Heavy- and light-chain substitutions in an antibody Fv against a bacterial sterol-binding protein

The target is a sterol-binding protein from bacteria, and the sequence used here may be only one domain of it. The binder is an antibody Fv, meaning a heavy-chain variable domain paired with a light-chain one. Both the structures and the binding effects described below were computed, not measured, so whether any of these designs really binds is unknown. Residues are numbered sequentially along each chain as shown.

Target sequence: MATNPSDFFAAKAEQLQGASGALDGINATYQFNLSGDDGGNWVIQLSDENKEVREGEEEDAQCVISMTAEDFMAMIGGSLNPQMAFMTGKLRVKGDMGLALKLQSVLA

Starting design: VH: EVKLEESGGGLVQPGGSMKLSCVASGFTFSNYAMNWVRQSPEKGLEWVAEILTKSNNYGTHYAESVKGRFTISRDDSKSSVYLQMNNLRPEDTGIYYCTRKQFTFLLYWGQGTLVTVSA VL: DIVLTQSPASLAVSLGQRATISCRASESLDGPLSTGLNWFQQKPGQPPKLLIYSASTLNSGVPARFSGSGSGTDFSLNIHPMEEDDIAMYFCQQDFTLPLTFGGGTKLEIK

A model of the two together, with the target as the first chain:
Amino acid sequence: MATNPSDFFAAKAEQLQGASGALDGINATYQFNLSGDDGGNWVIQLSDENKEVREGEEEDAQCVISMTAEDFMAMIGGSLNPQMAFMTGKLRVKGDMGLALKLQSVLA
Amino acid sequence: EVKLEESGGGLVQPGGSMKLSCVASGFTFSNYAMNWVRQSPEKGLEWVAEILTKSNNYGTHYAESVKGRFTISRDDSKSSVYLQMNNLRPEDTGIYYCTRKQFTFLLYWGQGTLVTVSA
Amino acid sequence: DIVLTQSPASLAVSLGQRATISCRASESLDGPLSTGLNWFQQKPGQPPKLLIYSASTLNSGVPARFSGSGSGTDFSLNIHPMEEDDIAMYFCQQDFTLPLTFGGGTKLEIK
């Protein structure tokens, strides 16, 4: 059960090892930079052939998401609306905004 | 397996009160916003209320039609969400579903509990 | 409040053919990070089941014969090929802003 970002990304890694047709057609690398308590940096790299989650940073990430770890977990759990988080600066996007539109699919 | 089970529905007279409960299992309840949605033949599906997590100060939101009459609450130690319904009206009749929100969408639903408000 | 108008209210489709259900929103559902339109299926005596979120993304476990499309105010749910298991009510639902609102539903039957 995911209680913090590290547990969330570990569970996501396991989930992506199974079949995930919803993410087919996404060929991109997402960088998550989460600040504050329980923060860290994670990469989700997607292609039809390989779907990987790892801790760390990727210079070539096309979509970089920055927010506090607390806000990240609130967003996943439905207490923080992603649209409002973006509008208020709690969630910051660097890079391809088209890929940001797929964020809920990637994280679901 | 995520499971949501509502209880507490039944027959009540207009102006009466009723409290619904929903017990959750199979996930870390305290991490998720919880919602009530009701359904009637006349009005279809209607969102009723939501309660956020502790990290968001247990914030609440209500449909205009129930504001001031209904109160949503939660007890994380019991993995439960509640709906206190006061001053009930015939138009509150319907099946009340407990739902778990993930991001913005209502992913898991219980089987529902029937509330009938009739003289 | 955002009003969702579904059409048709009732639809009969032959097995193996395509069913198309439309949903029109009174305001755009396009946000910076998602399109706030979802589709639910409901069979008699059961709660609604999420089929599609963010206009076109299939929920886990939903058959590939379901697809969603659209943006802004105009959205469609497609079922192809139509199967007996698909006899149900279908609802669009927006999660762009509170209050969450639902379409009036479309009853899908076999012709």
């Amino acid at each position: 059960m995911a209680t913090n970002p590290s547990d969330f990304f570990a569970a996501k890694a396991e989930q992506l090892q199974g079949a995930s047709g919803a993410l087919d057609g996404i060929n991109a690398t997402y960088q998550f930079n989460l600040s504050g308590d329980d923060g860290g940096n994670w990469v989700i790299q997607l292609s039809d052939e390989n779907k990987e989650v790892r801790e760390g940073e990727e210079e070539d990430a096309q979509c970089v998401i920055s927010m506090t770890a607390e806000d990240f977990m609130a967003m996943i759990g439905g207490s923080l609306n992603p649209q409002m988080a973006f509008m208020t600066g709690k969630l910051r996007v660097k890079g391809d905004m088209g890929l940001a539109l797929k964020l809920q699919s990637v994280l679901a | 397996e995520v499971k949501l089970e509502e209880s507490g529905g039944g027959l009540v007279q207009p102006g009466g009160s009723m409290k619904l409960s929903c017990v959750a299992s199979g996930f870390t309840f305290s991490n998720y916003a919880m919602n009530w949605v009701r359904q009637s033949p006349e009005k279809g599906l209607e969102w009723v209320a939501e309660i956020l997590t502790k990290s968001n100060n247990y914030g609440t939101h209500y449909a205009e039609s129930v504001k001031g009459r209904f109160t949503i609450s939660r007890d994380d130690s019991k993995s439960s969400v509640y709906l206190q319904m006061n001053n009930l009206r015939p138009e509150d009749t319907g099946i009340y579903y407990c739902t778990r929100k993930q991001f913005t969408f209502l992913l898991y639903w219980g089987q529902g509990t029937l509330v009938t408000v009739s003289a | 409040d955002i009003v969702l108008t579904q059409s048709p209210a009732s639809l009969a489709v032959s097995l193996g053919q395509r069913a198309t259900i439309s949903c029109r929103a009174s305001e755009s559902l396009d946000g910076p990070l998602s399109t706030g339109l979802n589709w639910f299926q409901q069979k008699p005596g059961q709660p609604p089941k999420l089929l599609i979120y963010s206009a076109s993304t299939l929920n886990s476990g939903v058959p590939a014969r379901f697809s969603g499309s659209g943006s802004g105010t105009d959205f469609s749910l497609n079922i192809h090929p139509m199967e007996e298991d698909d006899i149900a009510m279908y609802f669009c639902q927006q999660d762009f802003t509170l209050p969450l609102t639902f379409g009036g539903g479309t009853k899908l039957e076999i012709k």

The site is built mostly from helices and the loops between them. One part is greasy: M75, I76, P82, F86, A100, L103 and L107 of the target. Polar groups are set among these, notably target Q83, Q104 and S105, and a small-residue stretch, G77, G78 and S79, links two of the helices. The flexible start of the target, M1 to T3, lies at one edge.

In the starting model, heavy-chain F103 sits against the greasy part, and its backbone pairs with that of target I76. Light-chain L33 reaches target P82, F86, L91 and A100. Heavy-chain Y32, A33 and K101 cover the glycines, while heavy-chain L52, T53 and N56 meet target S79. Each round below made one or more substitutions in the best design so far and was compared with it.

1. The first round tested heavy-chain F103→T, in CDR-H3. The phenylalanine lay against target M75, I76, Q104 and L107, and its backbone was hydrogen-bonded to the backbone of target I76. The change is expected to reduce affinity, so the starting design stayed in place. Threonine kept the backbone pairing and some contact with I76, and it gained a hydrogen bond to target Q104. It lost its contact with M75 and L107, however, and the likely reason for the drop is that a small, partly polar side chain covers less of a greasy surface.

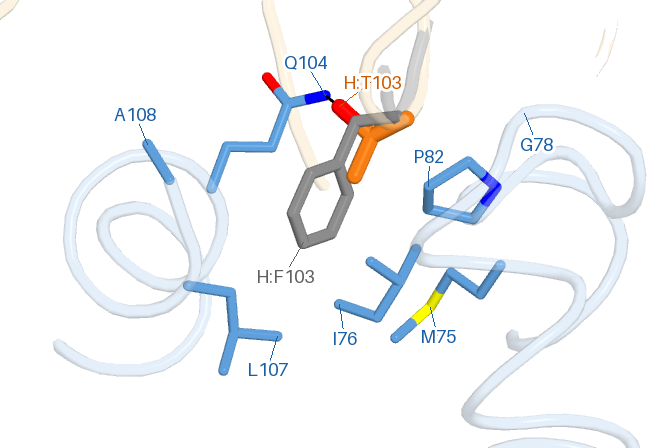
Heavy-chain F103→T in close-up, with the old side chain in gray, the new one in orange and target residues M75, I76, G78, P82, Q104, L107 and A108 in blue. Here and below, any dashes link polar atoms that lie close in one sampled model; the discussion ignores those that don't recur across predictions.

2. Next came two light-chain substitutions together, L33→R in CDR-L1 and D95→G in CDR-L3. L33 was buried among target P82, F86, L91 and A100, with a backbone hydrogen bond to target Q83, whereas D95 made only marginal contact with target N81. Predicted binding was greatly reduced, and the pair was dropped. The model could not place this variant reliably against the target, so there are no new contacts to interpret. A plausible cause is the positive charge of arginine where a greasy side chain had been, but the two changes were never separated.

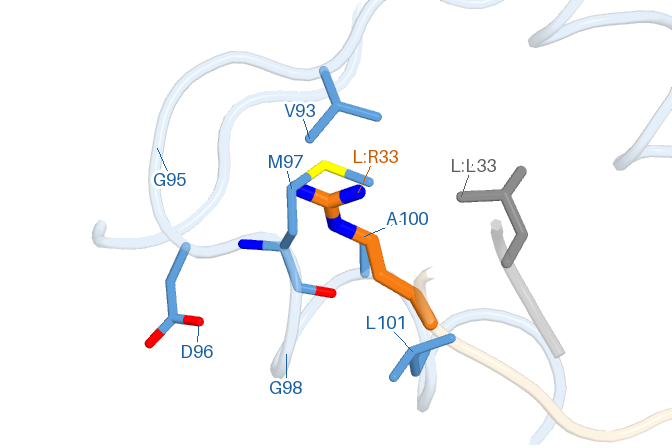
Light-chain L33→R, laid onto the earlier design's pose, with target residues V93, G95, D96, M97, G98, A100 and L101.

3. Heavy-chain T28→D put a negative charge in CDR-H1, at a residue that rested against target T3. This is predicted to be neutral, and the best design so far did not change. Aspartate still touched T3, and the neighboring heavy-chain F27 picked up contact with target M1. Since the original contact survived, the position probably has little need for one particular small polar side chain.

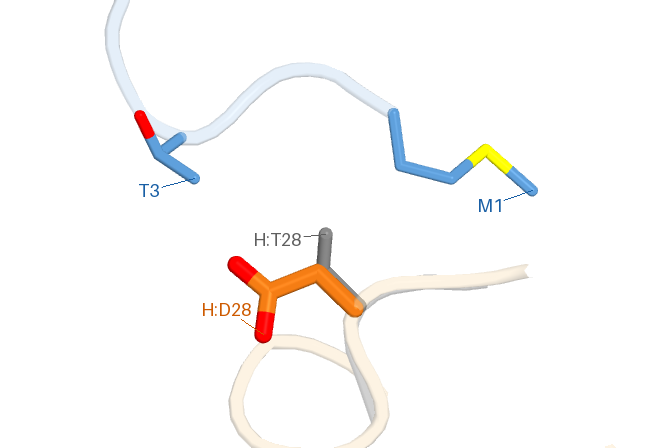
Heavy-chain T28→D in close-up, with target residues M1 and T3.

4. Light-chain S34→K replaced a small CDR-L1 residue that was well supplied with hydrogen bonds: one from its backbone to target Q83, and others from its side chain to target Q83 and Q104. Predicted binding was about unchanged, and the serine was kept. Lysine lay against Q104 but made none of those hydrogen bonds, and the neighboring light-chain L33 lost its own backbone hydrogen bond to Q83. The contacts alone do not explain why so many losses cost so little.

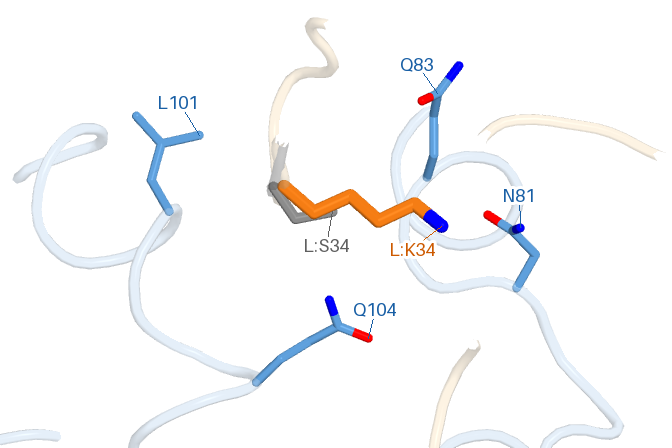
Light-chain S34→K in close-up, with target residues N81, Q83, L101 and Q104.

5. This round returned to heavy-chain position 103 with F103→I. As before, the phenylalanine touched target M75, I76, Q104 and L107 and paired with I76 through its backbone. The substitution is expected to enhance affinity, and it was carried forward as the new best design so far. Isoleucine kept the backbone pairing and the contacts with I76, Q104 and L107, giving up M75 and gaining P82. The likely reason is that a compact aliphatic side chain suits this greasy patch better than a bulky ring does.

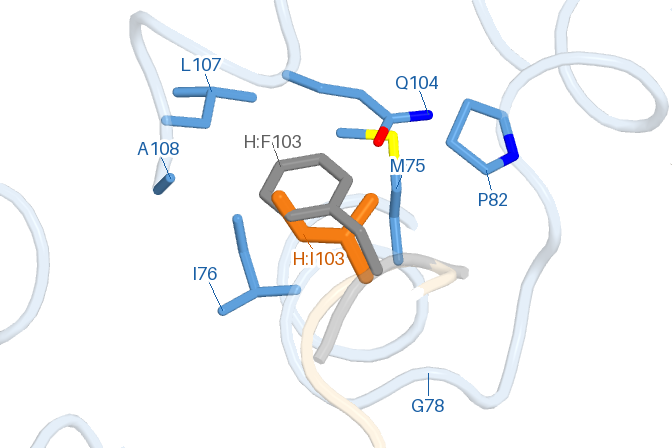
Heavy-chain F103→I in close-up, with target residues M75, I76, G78, P82, Q104, L107 and A108.

6. Two heavy-chain substitutions were then made together, L52→Y in CDR-H2 and L106→F in CDR-H3. L52 rested against target S79, while L106 had no lasting contact with the target. The pair is predicted to be beneficial, and both changes were carried forward. Y52 stayed against S79 and F106 still did not touch the target. Nearby, the side chain of heavy-chain K101 gained a hydrogen bond to the backbone of target G78, while heavy-chain T53 lost one of its hydrogen bonds to S79. The larger aromatic surface of tyrosine may help, but the credit cannot be divided between the two.

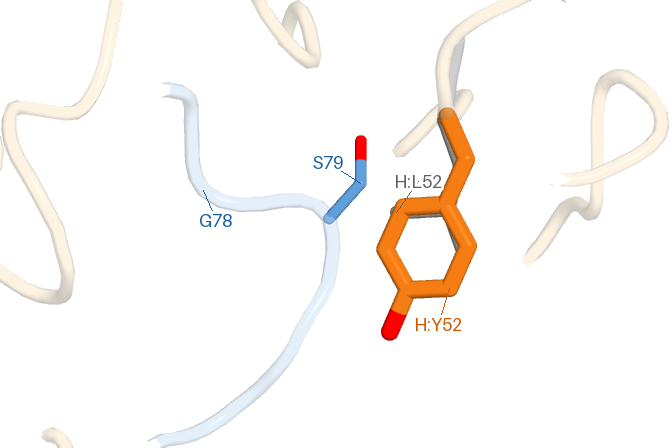
Heavy-chain L52→Y in close-up, with target residues G78 and S79.

7. Heavy-chain I103→T was combined with light-chain F96→L. I103 covered target I76, P82, Q104 and L107 in addition to its backbone pairing, and F96, in CDR-L3, had only slight contact with target N81. Together they are expected to reduce affinity, so neither was kept. T103 held the backbone pairing and hydrogen-bonded to Q104, but its greasy contacts were gone. L96 moved against target Q83, and light-chain T57 gained a hydrogen bond to target S105. Heavy-chain K101 lost its hydrogen bond to G78, and light-chain L33 lost contact with A100. The missing aliphatic surface at 103 is the likelier cause, though this round alone cannot prove it.

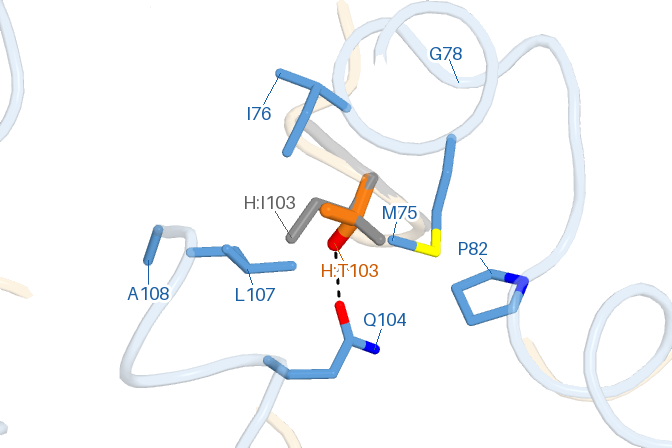
Heavy-chain I103→T in close-up, with target residues M75, I76, G78, P82, Q104, L107 and A108.

8. Heavy-chain Y32→D changed a CDR-H1 tyrosine that lay across target G77. The substitution is predicted to be strongly deleterious, and Y32 remained. Aspartate had little more than a glancing contact with G77, and heavy-chain K101 lost both its hydrogen bond to G78 and its packing there. A new hydrogen bond from light-chain T57 to target S105 did not make up for this. The probable reason is that a small charged side chain cannot replace the broad aromatic surface of tyrosine over a glycine.

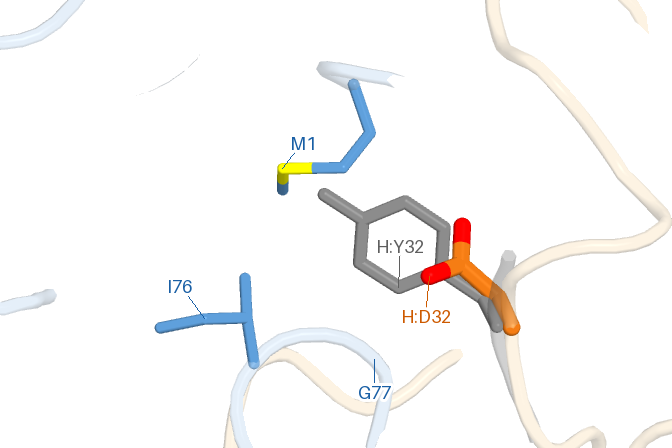
Heavy-chain Y32→D in close-up, with target residues M1, I76 and G77.

9. In CDR-H2, heavy-chain S55→D altered a residue at the margin, only just within reach of target E70. Predicted binding was about unchanged, and serine was retained. Aspartate had the same slight contact with E70. Two negative charges near each other might have been expected to hurt, but the contact is probably too weak for that to matter much.

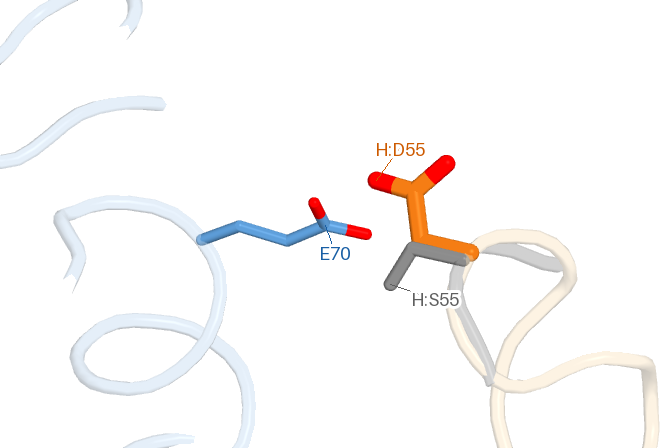
Heavy-chain S55→D in close-up, with target residue E70.

10. Light-chain P32→L was tried in CDR-L1, where the proline rested against target F86. It is expected to reduce affinity, and the proline stayed. Leucine still touched F86 and even gained a backbone hydrogen bond to target Q83, while light-chain S34 lost its own backbone hydrogen bond to that residue. Light-chain T57 also gained a hydrogen bond to S105. These contacts look like an even trade, so they do not explain the decline.

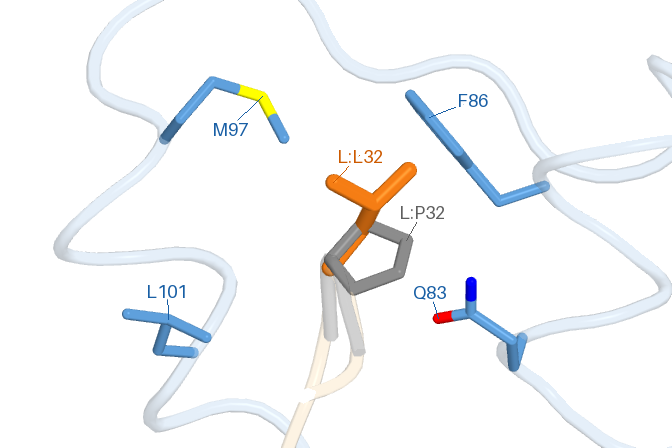
Light-chain P32→L in close-up, with target residues Q83, F86, M97 and L101.

11. Heavy-chain E50→L exchanged a charged CDR-H2 residue for a greasy one. E50 had only the faintest contact with target G78. Even so, predicted binding was greatly reduced, and the glutamate was kept. L50 had no lasting contact with the target, heavy-chain K101 lost both its hydrogen bond to G78 and its packing there, and light-chain T57 gained a hydrogen bond to S105. So little contact at position 50 cannot account for so large an effect; the loss of the negative charge may have mattered indirectly, by disturbing K101.

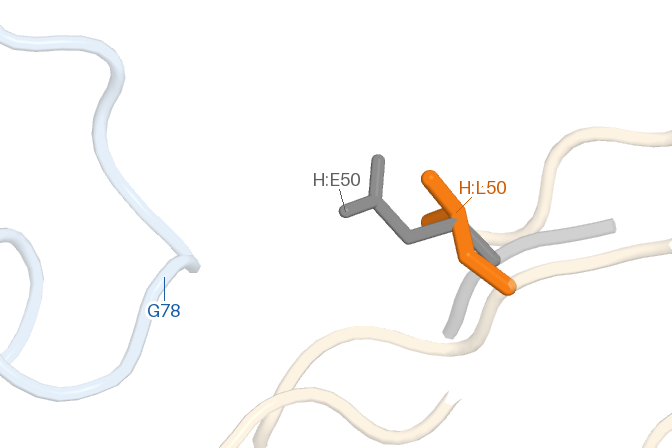
Heavy-chain E50→L in close-up, with target residue G78.

12. Heavy-chain I103→L compared two aliphatic side chains of the same size. Isoleucine lay against target I76, P82, Q104 and L107, with its backbone paired to I76. The swap is predicted to be neutral, and isoleucine was retained. Leucine kept the backbone pairing and touched M75, I76, Q104, L107 and A108, though not P82, while heavy-chain K101 lost its hydrogen bond to G78. The simplest reading is that either side chain offers enough greasy surface here.

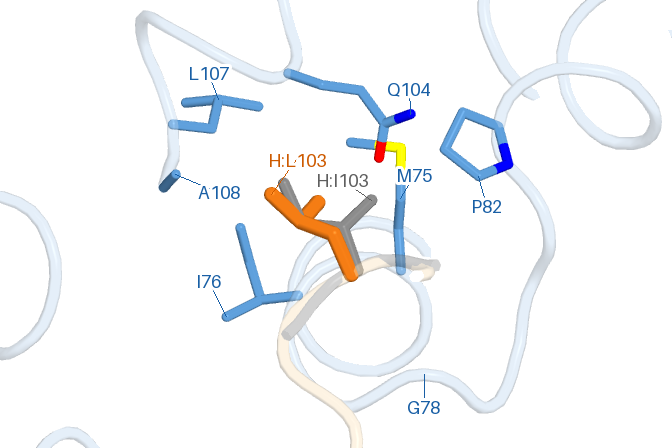
Heavy-chain I103→L in close-up, with target residues M75, I76, G78, P82, Q104, L107 and A108.

13. Light-chain F96→I was tested by itself in CDR-L3, where the phenylalanine had slight contact with target N81. Predicted binding showed no clear change, and F96 stayed. Isoleucine lay against target Q83 instead. A greasy side chain beside a polar glutamine probably offers little net gain.

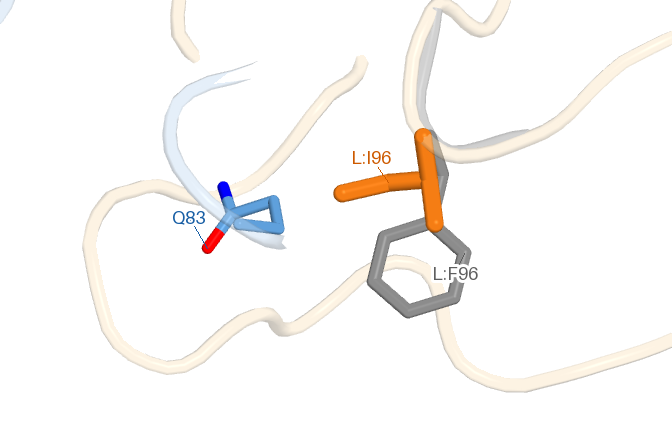
Light-chain F96→I in close-up, with target residue Q83.

14. Heavy-chain I103→S removed most of the side chain that covered target I76, P82, Q104 and L107. This is predicted to be highly deleterious, and isoleucine was kept. Serine retained only the backbone pairing with I76. Heavy-chain K101 lost its hydrogen bond to G78 and its packing there, while light-chain T57 gained a hydrogen bond to S105. The backbone pairing is evidently not enough in the model; the likely need is for greasy side-chain surface.

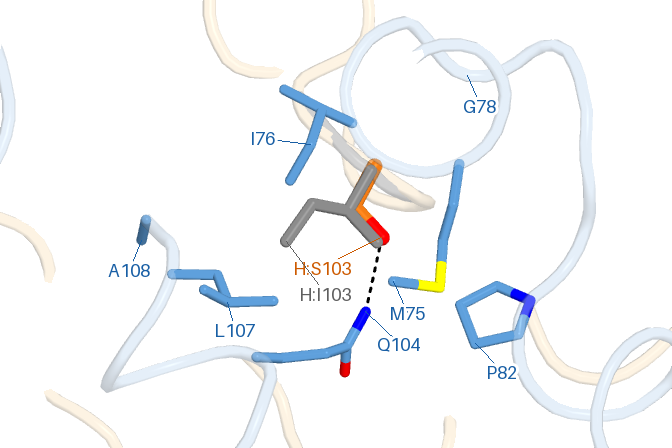
Heavy-chain I103→S in close-up, with target residues M75, I76, G78, P82, Q104, L107 and A108.

15. Two neighboring light-chain substitutions were made together, P32→Q and L33→V. P32 rested against target F86, and L33 filled the space among target P82, F86, L91 and A100, with a backbone hydrogen bond to Q83. The combination is predicted to be roughly neutral, and neither change was kept. Q32 hydrogen-bonded to Q83 through both backbone and side chain and touched F86 and M97. V33 kept its backbone hydrogen bond and its contact with P82 and F86, but no longer reached L91 or A100. Light-chain S34 lost its hydrogen bonds to Q83, and heavy-chain T28 its contact with T3, while light-chain T57 and D95 gained hydrogen bonds to S105 and N81. Gains and losses may simply have balanced, and the separate effects remain unknown.

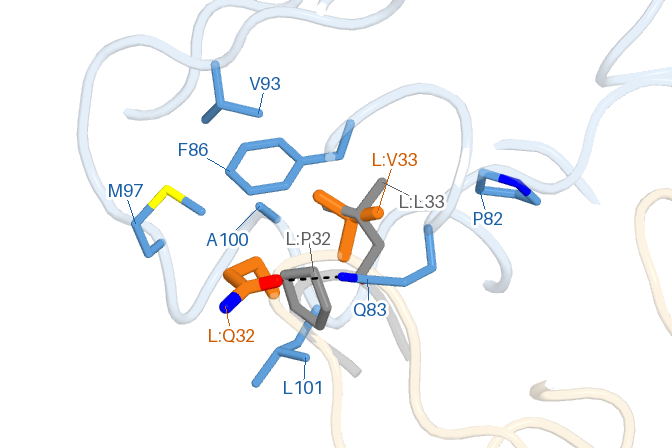
Light-chain P32→Q and L33→V in close-up, with target residues P82, Q83, F86, V93, M97, A100 and L101.

16. Light-chain P32→V was then tried alone, again replacing a proline that rested against target F86. It is expected to enhance affinity, and it became the new best design so far. Valine touched both P82 and F86 and made a backbone hydrogen bond to Q83. Light-chain L33 gained M75 but lost F86 and its backbone hydrogen bond to Q83, as did S34 its own. Heavy-chain Q102 and I103 both reached target A108. A small aliphatic side chain seems to suit this spot, but leucine, also aliphatic, did worse here, so size or shape probably matters as well as greasiness.

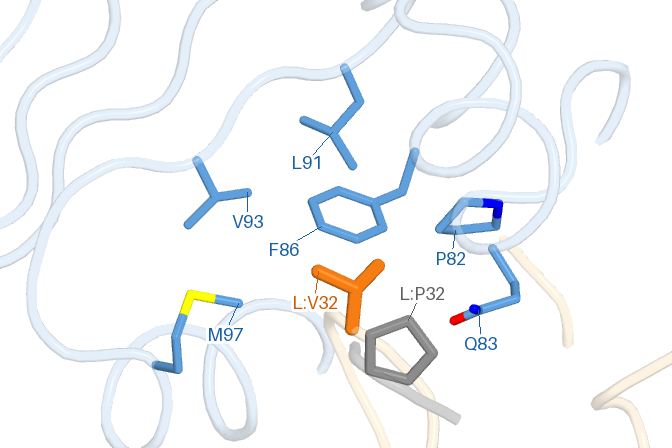
Light-chain P32→V in close-up, with target residues P82, Q83, F86, L91, V93 and M97.

The overall best is therefore the design from this last round, which carries heavy-chain L52→Y, F103→I and L106→F together with light-chain P32→V. Its predicted binding is far better than that of the starting design, and the model places its interface with confidence.

Final design: VH: EVKLEESGGGLVQPGGSMKLSCVASGFTFSNYAMNWVRQSPEKGLEWVAEIYTKSNNYGTHYAESVKGRFTISRDDSKSSVYLQMNNLRPEDTGIYYCTRKQITFFLYWGQGTLVTVSA VL: DIVLTQSPASLAVSLGQRATISCRASESLDGVLSTGLNWFQQKPGQPPKLLIYSASTLNSGVPARFSGSGSGTDFSLNIHPMEEDDIAMYFCQQDFTLPLTFGGGTKLEIK

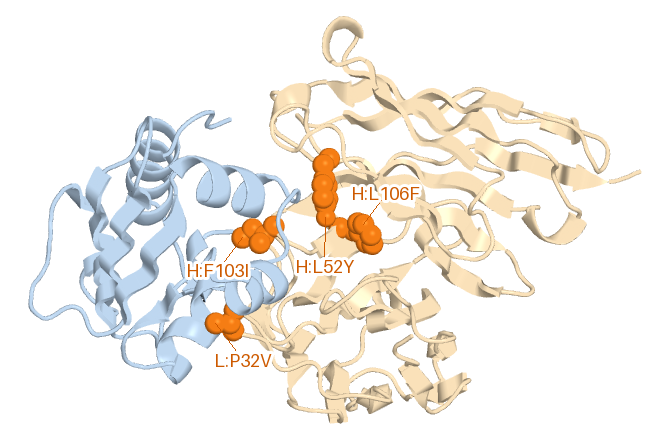
The whole final complex, with the target in pale blue, the binder in pale orange and the side chains that differ from the start shown as orange spheres.

What does this target want from a binder? The clearest lesson is at heavy-chain 103, which faces target M75, I76, P82 and L107. The predictions favor a medium-sized aliphatic residue there: isoleucine improved on phenylalanine, leucine matched isoleucine, and serine was much worse. Threonine was worse than phenylalanine alone, and worse than isoleucine when paired with another change. A hydrogen bond to Q104 did not rescue it.

Over the glycines, the predictions favor keeping the aromatic surface of heavy-chain Y32 and avoiding aspartate. They also favor keeping the negative charge of heavy-chain E50, even though it hardly touches the target. The Y32, E50 and serine-103 variants that fell furthest all lost the contacts of heavy-chain K101 with G78, so that lysine seems worth protecting, although it was never changed itself. Losing its hydrogen bond alone was tolerated with leucine at 103.

On the light chain, position 32 favors valine over proline, and proline over leucine, beside P82 and F86. Position 33 sits in a greasy pocket, where an aliphatic side chain is the sensible choice; arginine there coincided with a collapse in predicted binding, though D95 changed at the same time. Heavy-chain tyrosine at 52 looks favorable near S79, with its credit shared with phenylalanine at 106.

Other positions appear forgiving. Heavy-chain 28 and 55 accepted aspartate, light-chain 34 accepted lysine, and light-chain 96 accepted isoleucine, all with little predicted effect. Overall, the predictions favor compact greasy side chains at the center and an aromatic over the glycines, and they warn against small polar or charged replacements at those points.